Designing a nanobody against copper resistance protein CopC

The target is CopC from Alphaproteobacteria: MNKALGLSALLLLGLSAPAFAHSYLKDSDPSRGATLKTAPAEVTIDFTEGVAPRFSGITVEDSAGQRVDRGDVHPEGKEGTRLGVGLGALKPGVYTVHWHAVSADDGHKTQGSFHFTVAPAP

The starting nanobody, numbered sequentially rather than by an antibody scheme: EVQLVESGGGVVQPGGSLRLSCVASRIIEGDNLMAWYRQTPGNQRDWLATITSTGITPYADSVKGRFTVSRDNAKNTVYLQMNSLRPEDTALYYCRDPLRDYWGQGTLVTVSS

Co-folded model of the target and the binder:
Amino acid sequence: MNKALGLSALLLLGLSAPAFAHSYLKDSDPSRGATLKTAPAEVTIDFTEGVAPRFSGITVEDSAGQRVDRGDVHPEGKEGTRLGVGLGALKPGVYTVHWHAVSADDGHKTQGSFHFTVAPAP
Amino acid sequence: EVQLVESGGGVVQPGGSLRLSCVASRIIEGDNLMAWYRQTPGNQRDWLATITSTGITPYADSVKGRFTVSRDNAKNTVYLQMNSLRPEDTALYYCRDPLRDYWGQGTLVTVSS
């Protein structure tokens, strides 16, 4: 008199959305392509997701390709999504920023670059 | 991947002029810098000039006042106009995208009588 409950095998299509959990540049200071009146003391980058600081990096070069960052890449804030690097004293000129990030979630690597300009004093 | 191709090198007398071209094989999306370098045998490449997407153009002291960098975005081309050429300007000239580290193969400029 007892009918066994049939379990419907629903085939779940395994749509895992975060196969793309990558840490890309969300924002930066200086902003990408910015012209600044005052030389910045550091570059900071906010990433879209958490990064592994020990495997991520930021370098900054002048127009001649000389490094002007202090090589002291460090996490900032408490969320694990921001890195900073200190700069030496910058002369007026065009500077290139190169970054690479390793996602704290899955170790996926991303990279990019941008420039900023320090304007001559008026 | 973008390829950069320099052209316009050649032999010119002291005091002469040349215009170098650097053609990118594709439109470069996003932030855009182009720079010129030169190299003599046995030496490192020396930076000469940069042009930003907004037209800011820093120059090395050795070429300031004699060389002018410009661009034609419709042709994906950056130019180096070289005036008042001297024998010491003899070198292999390269263009570079400093943000992506793409280099051209170079074009030879020889300044001699």
């Amino acid at each position: 008199m007892n009918k066994a409950l049939g379990l419907s095998a629903l085939l779940l299509l395994g749509l895992s959305a975060p196969a793309f959990a990558h840490s890309y540049l969300k924002d930066s200071d200086p902003s990408r392509g910015a012209t600044l009146k005052t030389a910045p003391a550091e570059v900071t980058i906010d990433f879209t997701e958490g990064v592994a600081p020990r495997f991520s990096g930021i370098t900054v070069e002048d127009s001649a390709g000389q490094r002007v960052d202090r090589g002291d890449v460090h996490p900032e804030g408490k969320e694990g999504t921001r890195l900073g690097v200190g700069l030496g004293a910058l002369k007026p000129g065009v500077y290139t920023v190169h970054w690479h990030a390793v996602s704290a979630d899955d170790g996926h690597k991303t990279q990019g670059s941008f420039h900023f300009t320090v304007a001559p004093a008026p | 991947e973008v390829q950069l191709v320099e052209s316009g090198g050649g032999v010119v007398q002291p005091g002469g002029s040349l215009r170098l071209s650097c053609v990118a094989s594709r439109i470069i999306e996003g932030d855009n810098l182009m720079a010129w370098y030169r190299q003599t045998p046995g030496n490192q490449r020396d930076w000469l000039a940069t042009i930003t997407s907004t037209g800011i153009t820093p120059y090395a002291d050795s070429v300031k006042g004699r060389f002018t960098v410009s661009r034609d975005n419709a042709k994906n081309t950056v130019y180096l106009q070289m005036n008042s050429l001297r024998p010491e300007d003899t070198a292999l000239y390269y263009c570079r995208d400093p943000l992506r580290d793409y280099w051209g193969q170079g074009t030879l400029v020889t300044v001699s009588s």

Every structure and binding outcome here comes from computation, not measurement.

Is T50Q+P58M+L99Q likely to harm binding? In the starting design, our first template, T50 grazes the target's S63, P58 rests on its V94, and L99 packs against its T96, S113 and F114, with a backbone hydrogen bond to S113. Yes, predicted binding falls sharply, and no reliable complex emerges. A polar glutamine may suit leucine's packing site poorly, though any of the mutations could be responsible.

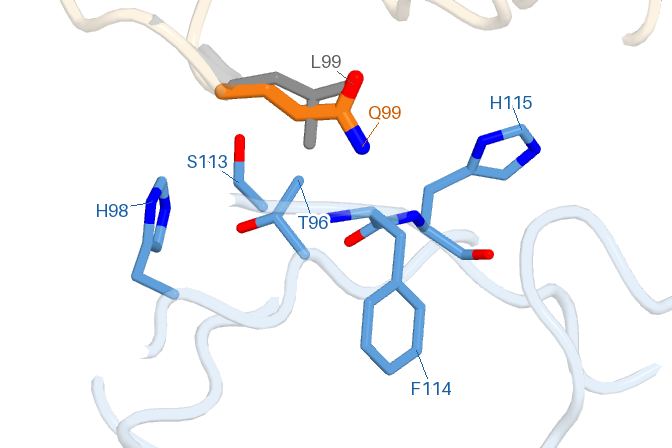
L99Q overlaid on the template's pose near target T96, S113 and F114, with the old side chain gray, the new one orange and the target blue. These views use one predicted model apiece and draw its polar contacts as dashes; a bond that most other predictions lack is treated as absent in the text.

Would D31Q+R96T be worth keeping? D31 in CDR1 packs against target H115 and hydrogen bonds to its side chain and backbone, while R96 in CDR3 brushes target E61. No, predicted binding declines steeply, with no dependable docking. Both mutations remove a charge, and the longer glutamine may misplace the bonds to H115.

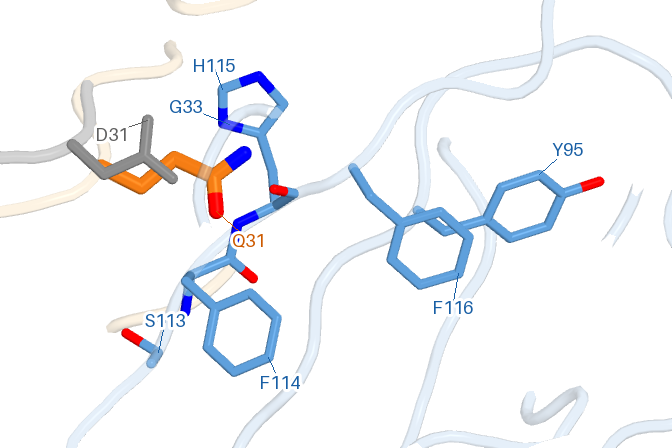
D31Q overlaid on the template's pose near target F114, H115 and F116.

Does L33G+L99I improve the fit? L33 in CDR1 lies against target V94 and H115, beside the patch that L99 covers from CDR3. No, the modelled fit is far worse and the nanobody's placement is uncertain. Glycine has no side chain to pack, and isoleucine branches closer to the backbone than leucine, so either could disturb this surface.

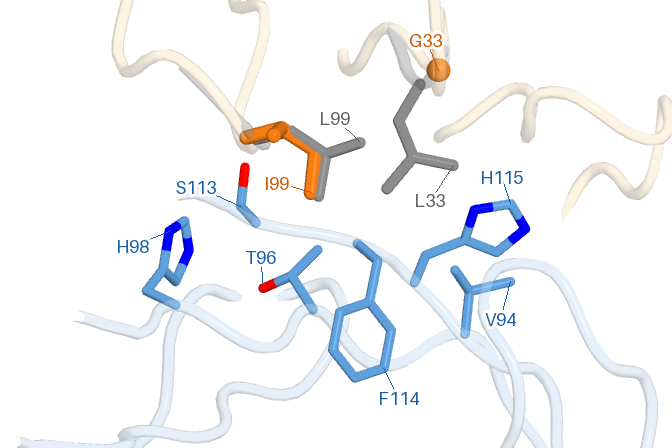
L33G+L99I overlaid on the template's pose near target V94, T96 and H115.

Is binding gained or reduced with L33M+P98L? L33 covers target V94 and H115, and P98 in CDR3 makes a backbone hydrogen bond to target H98. It is greatly reduced in the prediction, which finds no convincing arrangement. Both replacements are hydrophobic, so shape or the loss of proline's rigidity may be the problem.

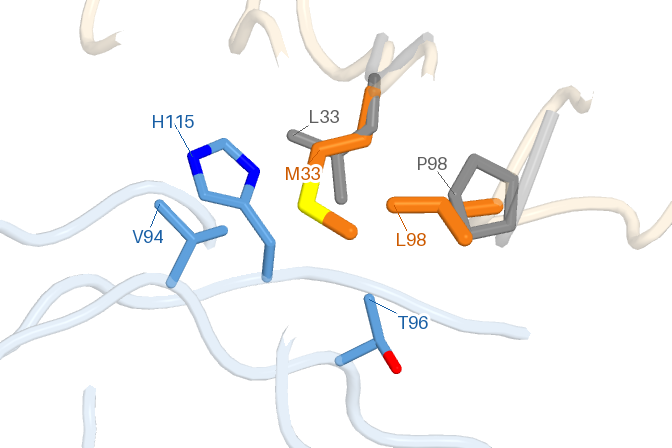
L33M+P98L overlaid on the template's pose near target V94, T96 and H115.

Is D31E+L99T an upgrade over the template? D31 bonds to target H115, and L99 sits on the target's T96, S113 and F114. No, it is a large predicted downgrade, without a trustworthy pose. Glutamate keeps the charge but lengthens the reach, while threonine probably offers too little nonpolar surface.

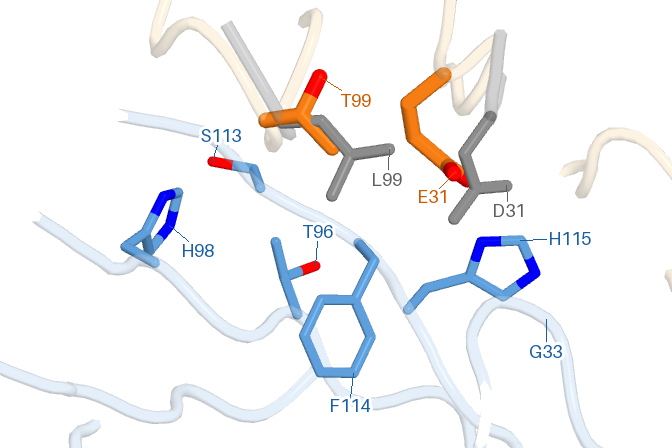
D31E+L99T near target T96, S113 and H115.

Is T52P+L99Y+R100Y likely to hurt? T52 in CDR2 contacts target V94 and H115, L99 occupies its patch around target T96, and R100 skims target S113. Yes, the expected harm is severe, and the complex is poorly defined. Proline could distort CDR2, and the tyrosines could crowd CDR3.

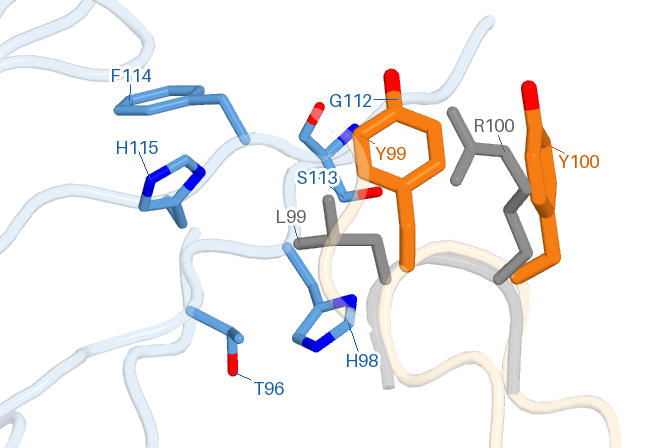
L99Y+R100Y overlaid on the template's pose near target T96, S113 and F114.

If T52H+R96Y+L99Y were adopted, would it be worth keeping? The old residues meet the target at V94 and H115 (T52), faintly at E61 (R96), and at T96, S113 and F114 (L99). No, predicted binding drops heavily, with no credible docking. Each mutation brings in a ring, perhaps more rigid bulk than the interface can take.

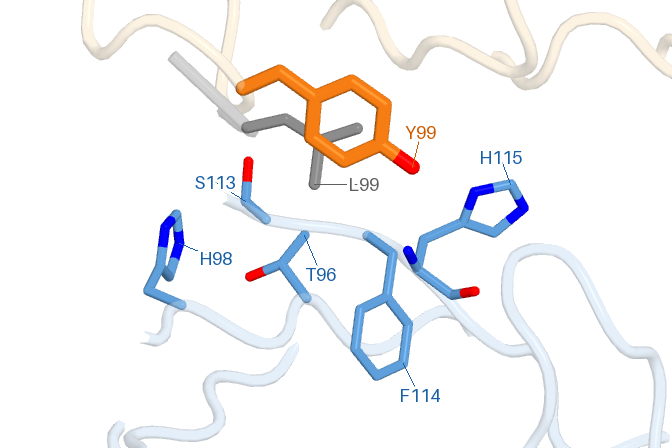
L99Y overlaid on the template's pose near target T96, H98 and S113.

Does P58F+D101N improve complementarity? P58 in CDR2 touches only target V94, and D101 in CDR3 has no lasting contact. Yes, predicted binding improves, and this design becomes the template. F58 spreads across target P92, G93, V94, T117 and P120, while N101 stays clear. The nanobody's T50 now packs on V94, although its W47, T52 and I56 lose their packing on target A64, V94 and T117, respectively. The ring's wider coverage plausibly helps, but removing the charge at 101 may also matter.

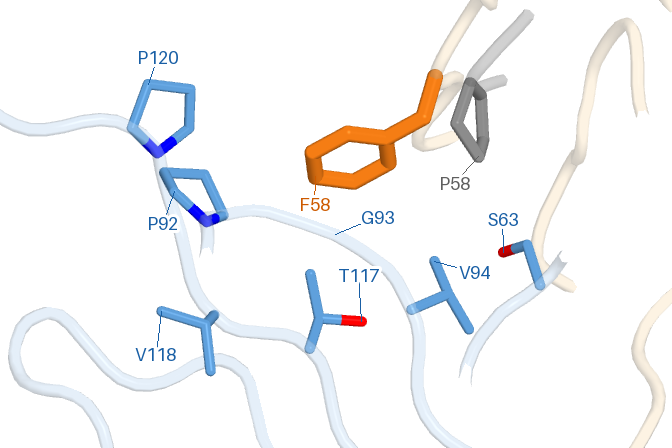
P58F near target P92, G93, V94, T117 and P120.

Does L33Y+P98Q gain or reduce binding? L33 still packs against target V94 and H115, while P98 now only grazes target T96 and H98. Predicted binding is much reduced, and the pose is unreliable. Tyrosine may be too large for position 33, or glutamine may loosen CDR3.

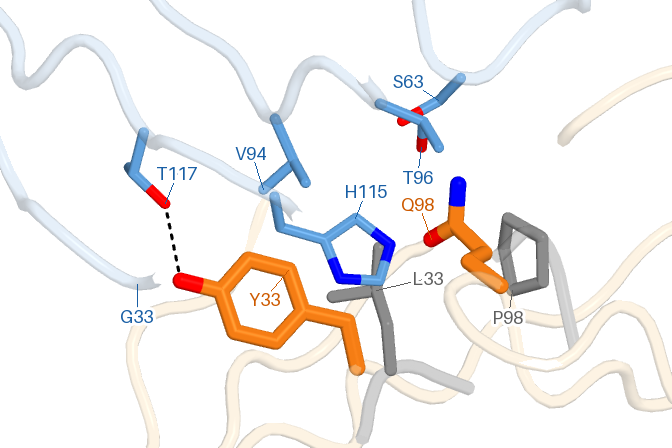
L33Y+P98Q near target V94, T96 and H115.

Is T50A+P98Q an upgrade? T50 in CDR2 rests on target V94, and P98 lightly meets target T96 and H98. No, it is a major predicted downgrade, with no settled complex. Alanine would offer V94 less surface. Proline's recurring loss also suggests a role in shaping the loop, though it is never replaced alone.

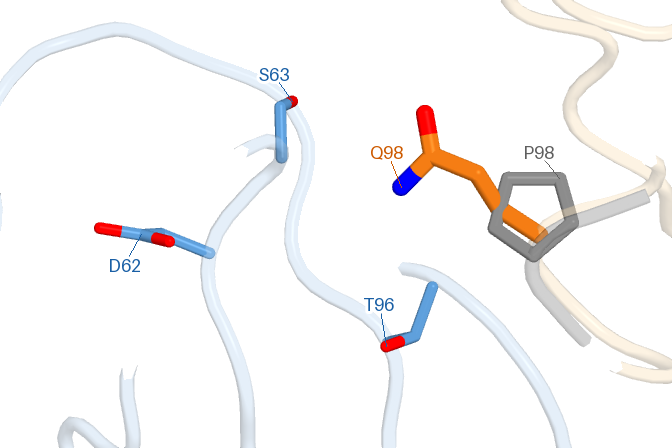
P98Q overlaid on the template's pose near target D62, S63 and T96.

Is L33I+T54S+F58Q likely to be harmful? L33 contacts target V94 and H115, T54 has no steady partner, and F58 covers the target surface around P92, V94 and T117. No, it is predicted to be beneficial, and becomes the template. Q58 packs on target G93 and hydrogen bonds to S63 and the V94 backbone. I33 keeps only H115, and S54 remains free. The nanobody's T50 gains a hydrogen bond to S63, its W47 returns to A64, and its T52 to V94. These polar bonds may outweigh the ring's lost packing.

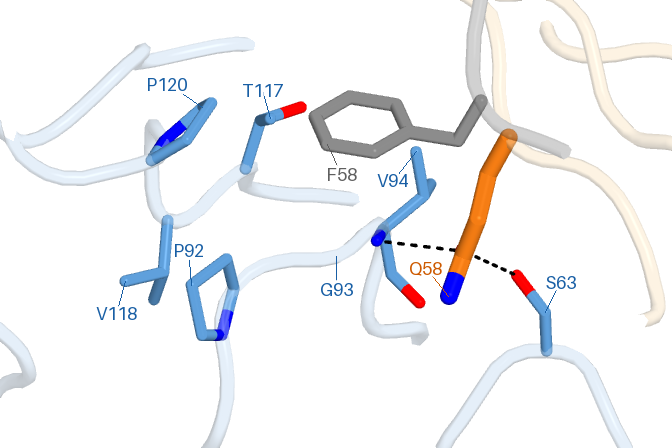
F58Q near target S63, G93 and V94.

Would I33W+T50H be worth adopting? I33 leans on target H115, while T50 bonds to target S63 and packs on V94. No, predicted binding deteriorates badly, leaving no reliable placement. Large rings probably overfill space that suits compact side chains.

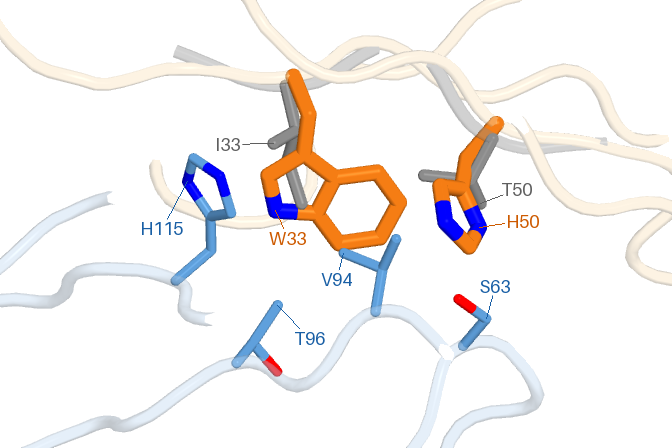
I33W+T50H overlaid on the template's pose near target S63, V94 and H115.

Does T52L+I56G+L99Y improve the interface? T52 touches target V94 and H115, I56 in CDR2 lies on target T35 and T117, and L99 holds its patch by target S113. No, predicted binding is far worse and the docking uncertain. Glycine gives up isoleucine's packing, and tyrosine at 99 is again a suspect.

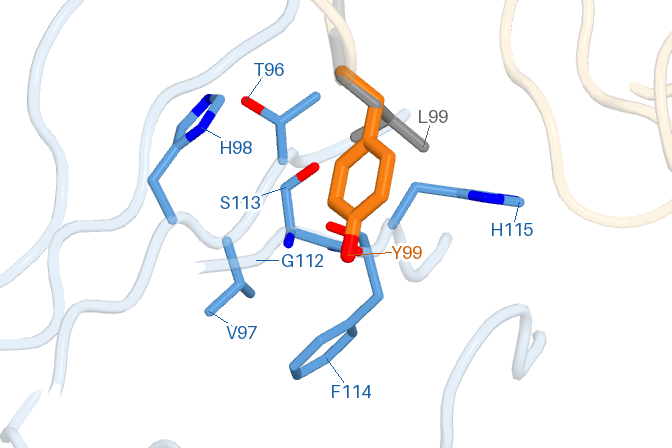
L99Y overlaid on the template's pose near target T96, S113 and F114.

Is binding gained or reduced when I33L+Q58F restores earlier residues? I33 packs on target H115, and Q58 touches target G93 and bonds to S63 and the V94 backbone. It is reduced in the prediction. L33 regains V94 and F58 its broad footprint, but glutamine's bonds vanish. So do the T50 bond to S63 and the packing of T52 on V94 and I56 on T117. This pair evidently matters, and the earlier gain is unlikely to come from T54S alone.

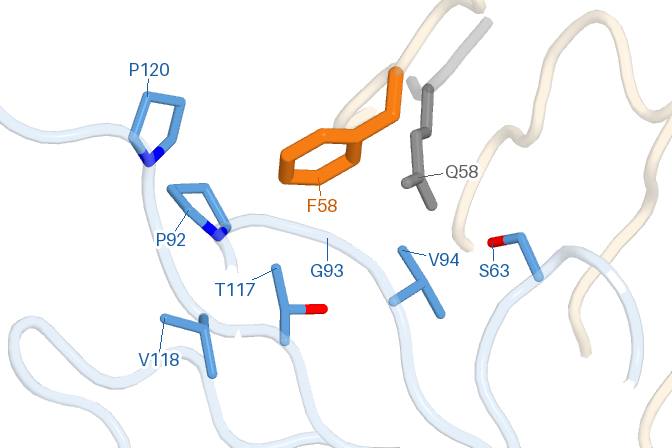
Q58F near target S63, P92, V94 and T117.

Is T52S+I56L+L99Y an upgrade over the template? T52 meets target V94 and H115, I56 target T35 and T117, and L99 target T96, S113 and F114. No, it is a steep predicted downgrade, with no convincing complex. The CDR2 mutations are conservative, which adds to the suspicion that tyrosine fits poorly at 99.

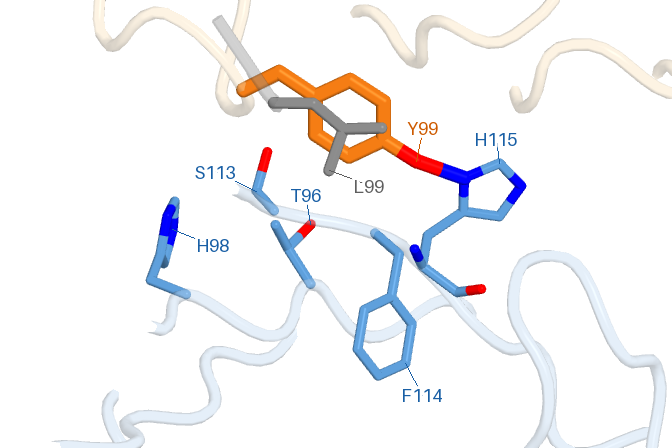
L99Y near target T96, S113, F114 and H115.

Is I56Y+Q58F likely to harm binding? I56 packs against target T35 and T117, and Q58 bonds to target S63 and the V94 backbone. Yes, the predicted loss is large. Y56 keeps only T35, and F58 again trades hydrogen bonds for packing. The nanobody's I33 picks up V94, but its W47 leaves A64. Tyrosine's poorer coverage of T117 may compound the loss of glutamine.

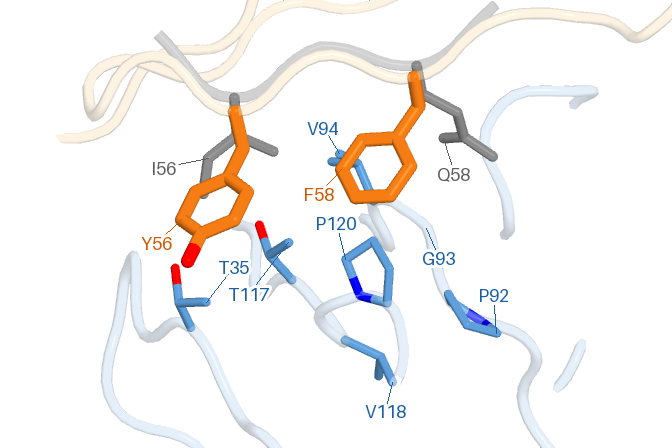
I56Y+Q58F near target T35, P92, V94 and T117.

Would N32S+Q58L be worth keeping? N32 in CDR1 grazes target H115, while Q58 rests on target G93 and bonds to S63 and V94. No, predicted binding declines. S32 still only skims H115, and L58 retains just G93. The nanobody's T50 loses its bond to S63, and its W47 loses A64. Leucine is close to glutamine in size, so the missing amide is the likelier cause.

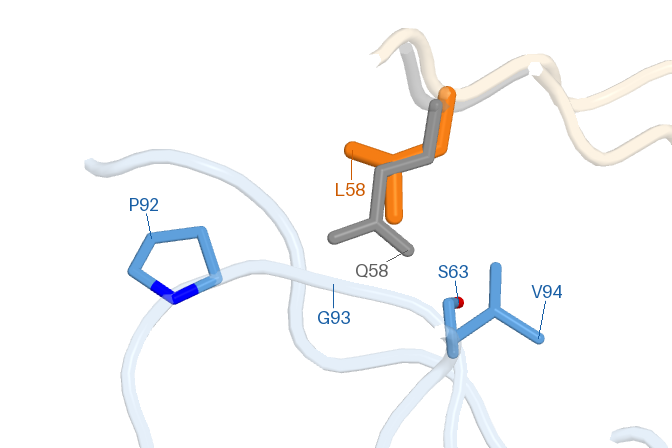
Q58L near target S63, G93 and V94.

Does I33V+L99M improve complementarity? I33 packs only on target H115, and L99 on target T96, S113 and F114. Yes, predicted binding improves, and both mutations are kept. V33 touches V94 as well as H115. M99 preserves leucine's contacts, including the backbone bond to S113, and also reaches H115. A compact valine and a slender, flexible methionine may fit together better here, though their contributions cannot be separated.

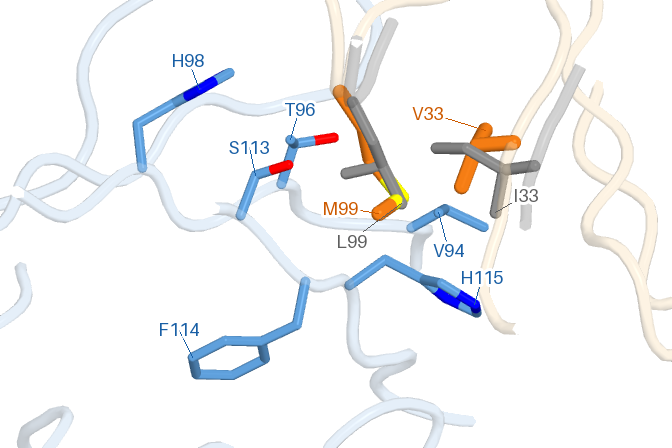
I33V+L99M near target V94, T96, S113, F114 and H115.

This design is the best overall, with a confidently modelled interface and far better predicted binding than the start. It carries L33V+T54S+P58Q+L99M+D101N: EVQLVESGGGVVQPGGSLRLSCVASRIIEGDNVMAWYRQTPGNQRDWLATITSSGITQYADSVKGRFTVSRDNAKNTVYLQMNSLRPEDTALYYCRDPMRNYWGQGTLVTVSS

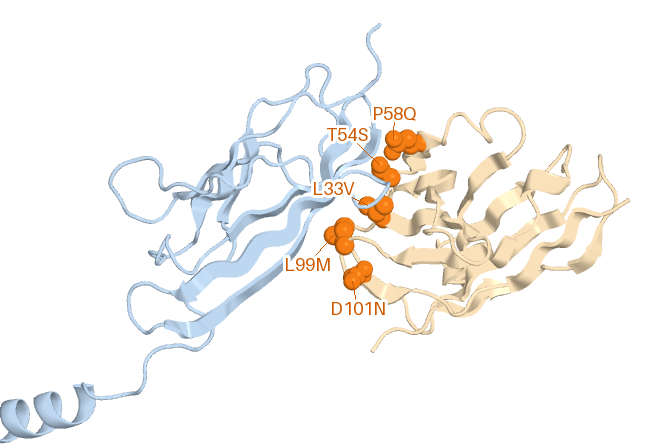
The final complex, with the target pale blue, the nanobody pale orange and the side chains that differ from the start as orange spheres.

The predictions favor modest side chains over CopC's strand residues V94, T96, S113, F114 and H115. On the nanobody, that means a compact, branched hydrophobe at 33, methionine or leucine at 99, threonine at 52, and aspartate at 31 to bond with H115. I56 covers target T117, and P98 makes a backbone bond to target H98.

Around target S63, they favor hydrogen bonding. The nanobody's Q58 links S63 and the V94 backbone, T50 also bonds to S63, and framework Y37 bonds to its backbone while W47 packs on S63 and A64. Positions 54 and 101 show no steady contact when mutated.

The predictions disfavor new aromatic rings at 33, 50, 52, 56 and 99, glycine at packing positions, polar residues at 99, replacing D31 or P98, and trading Q58 for a hydrophobe. Since every design combines mutations, these preferences are inferred from patterns across designs.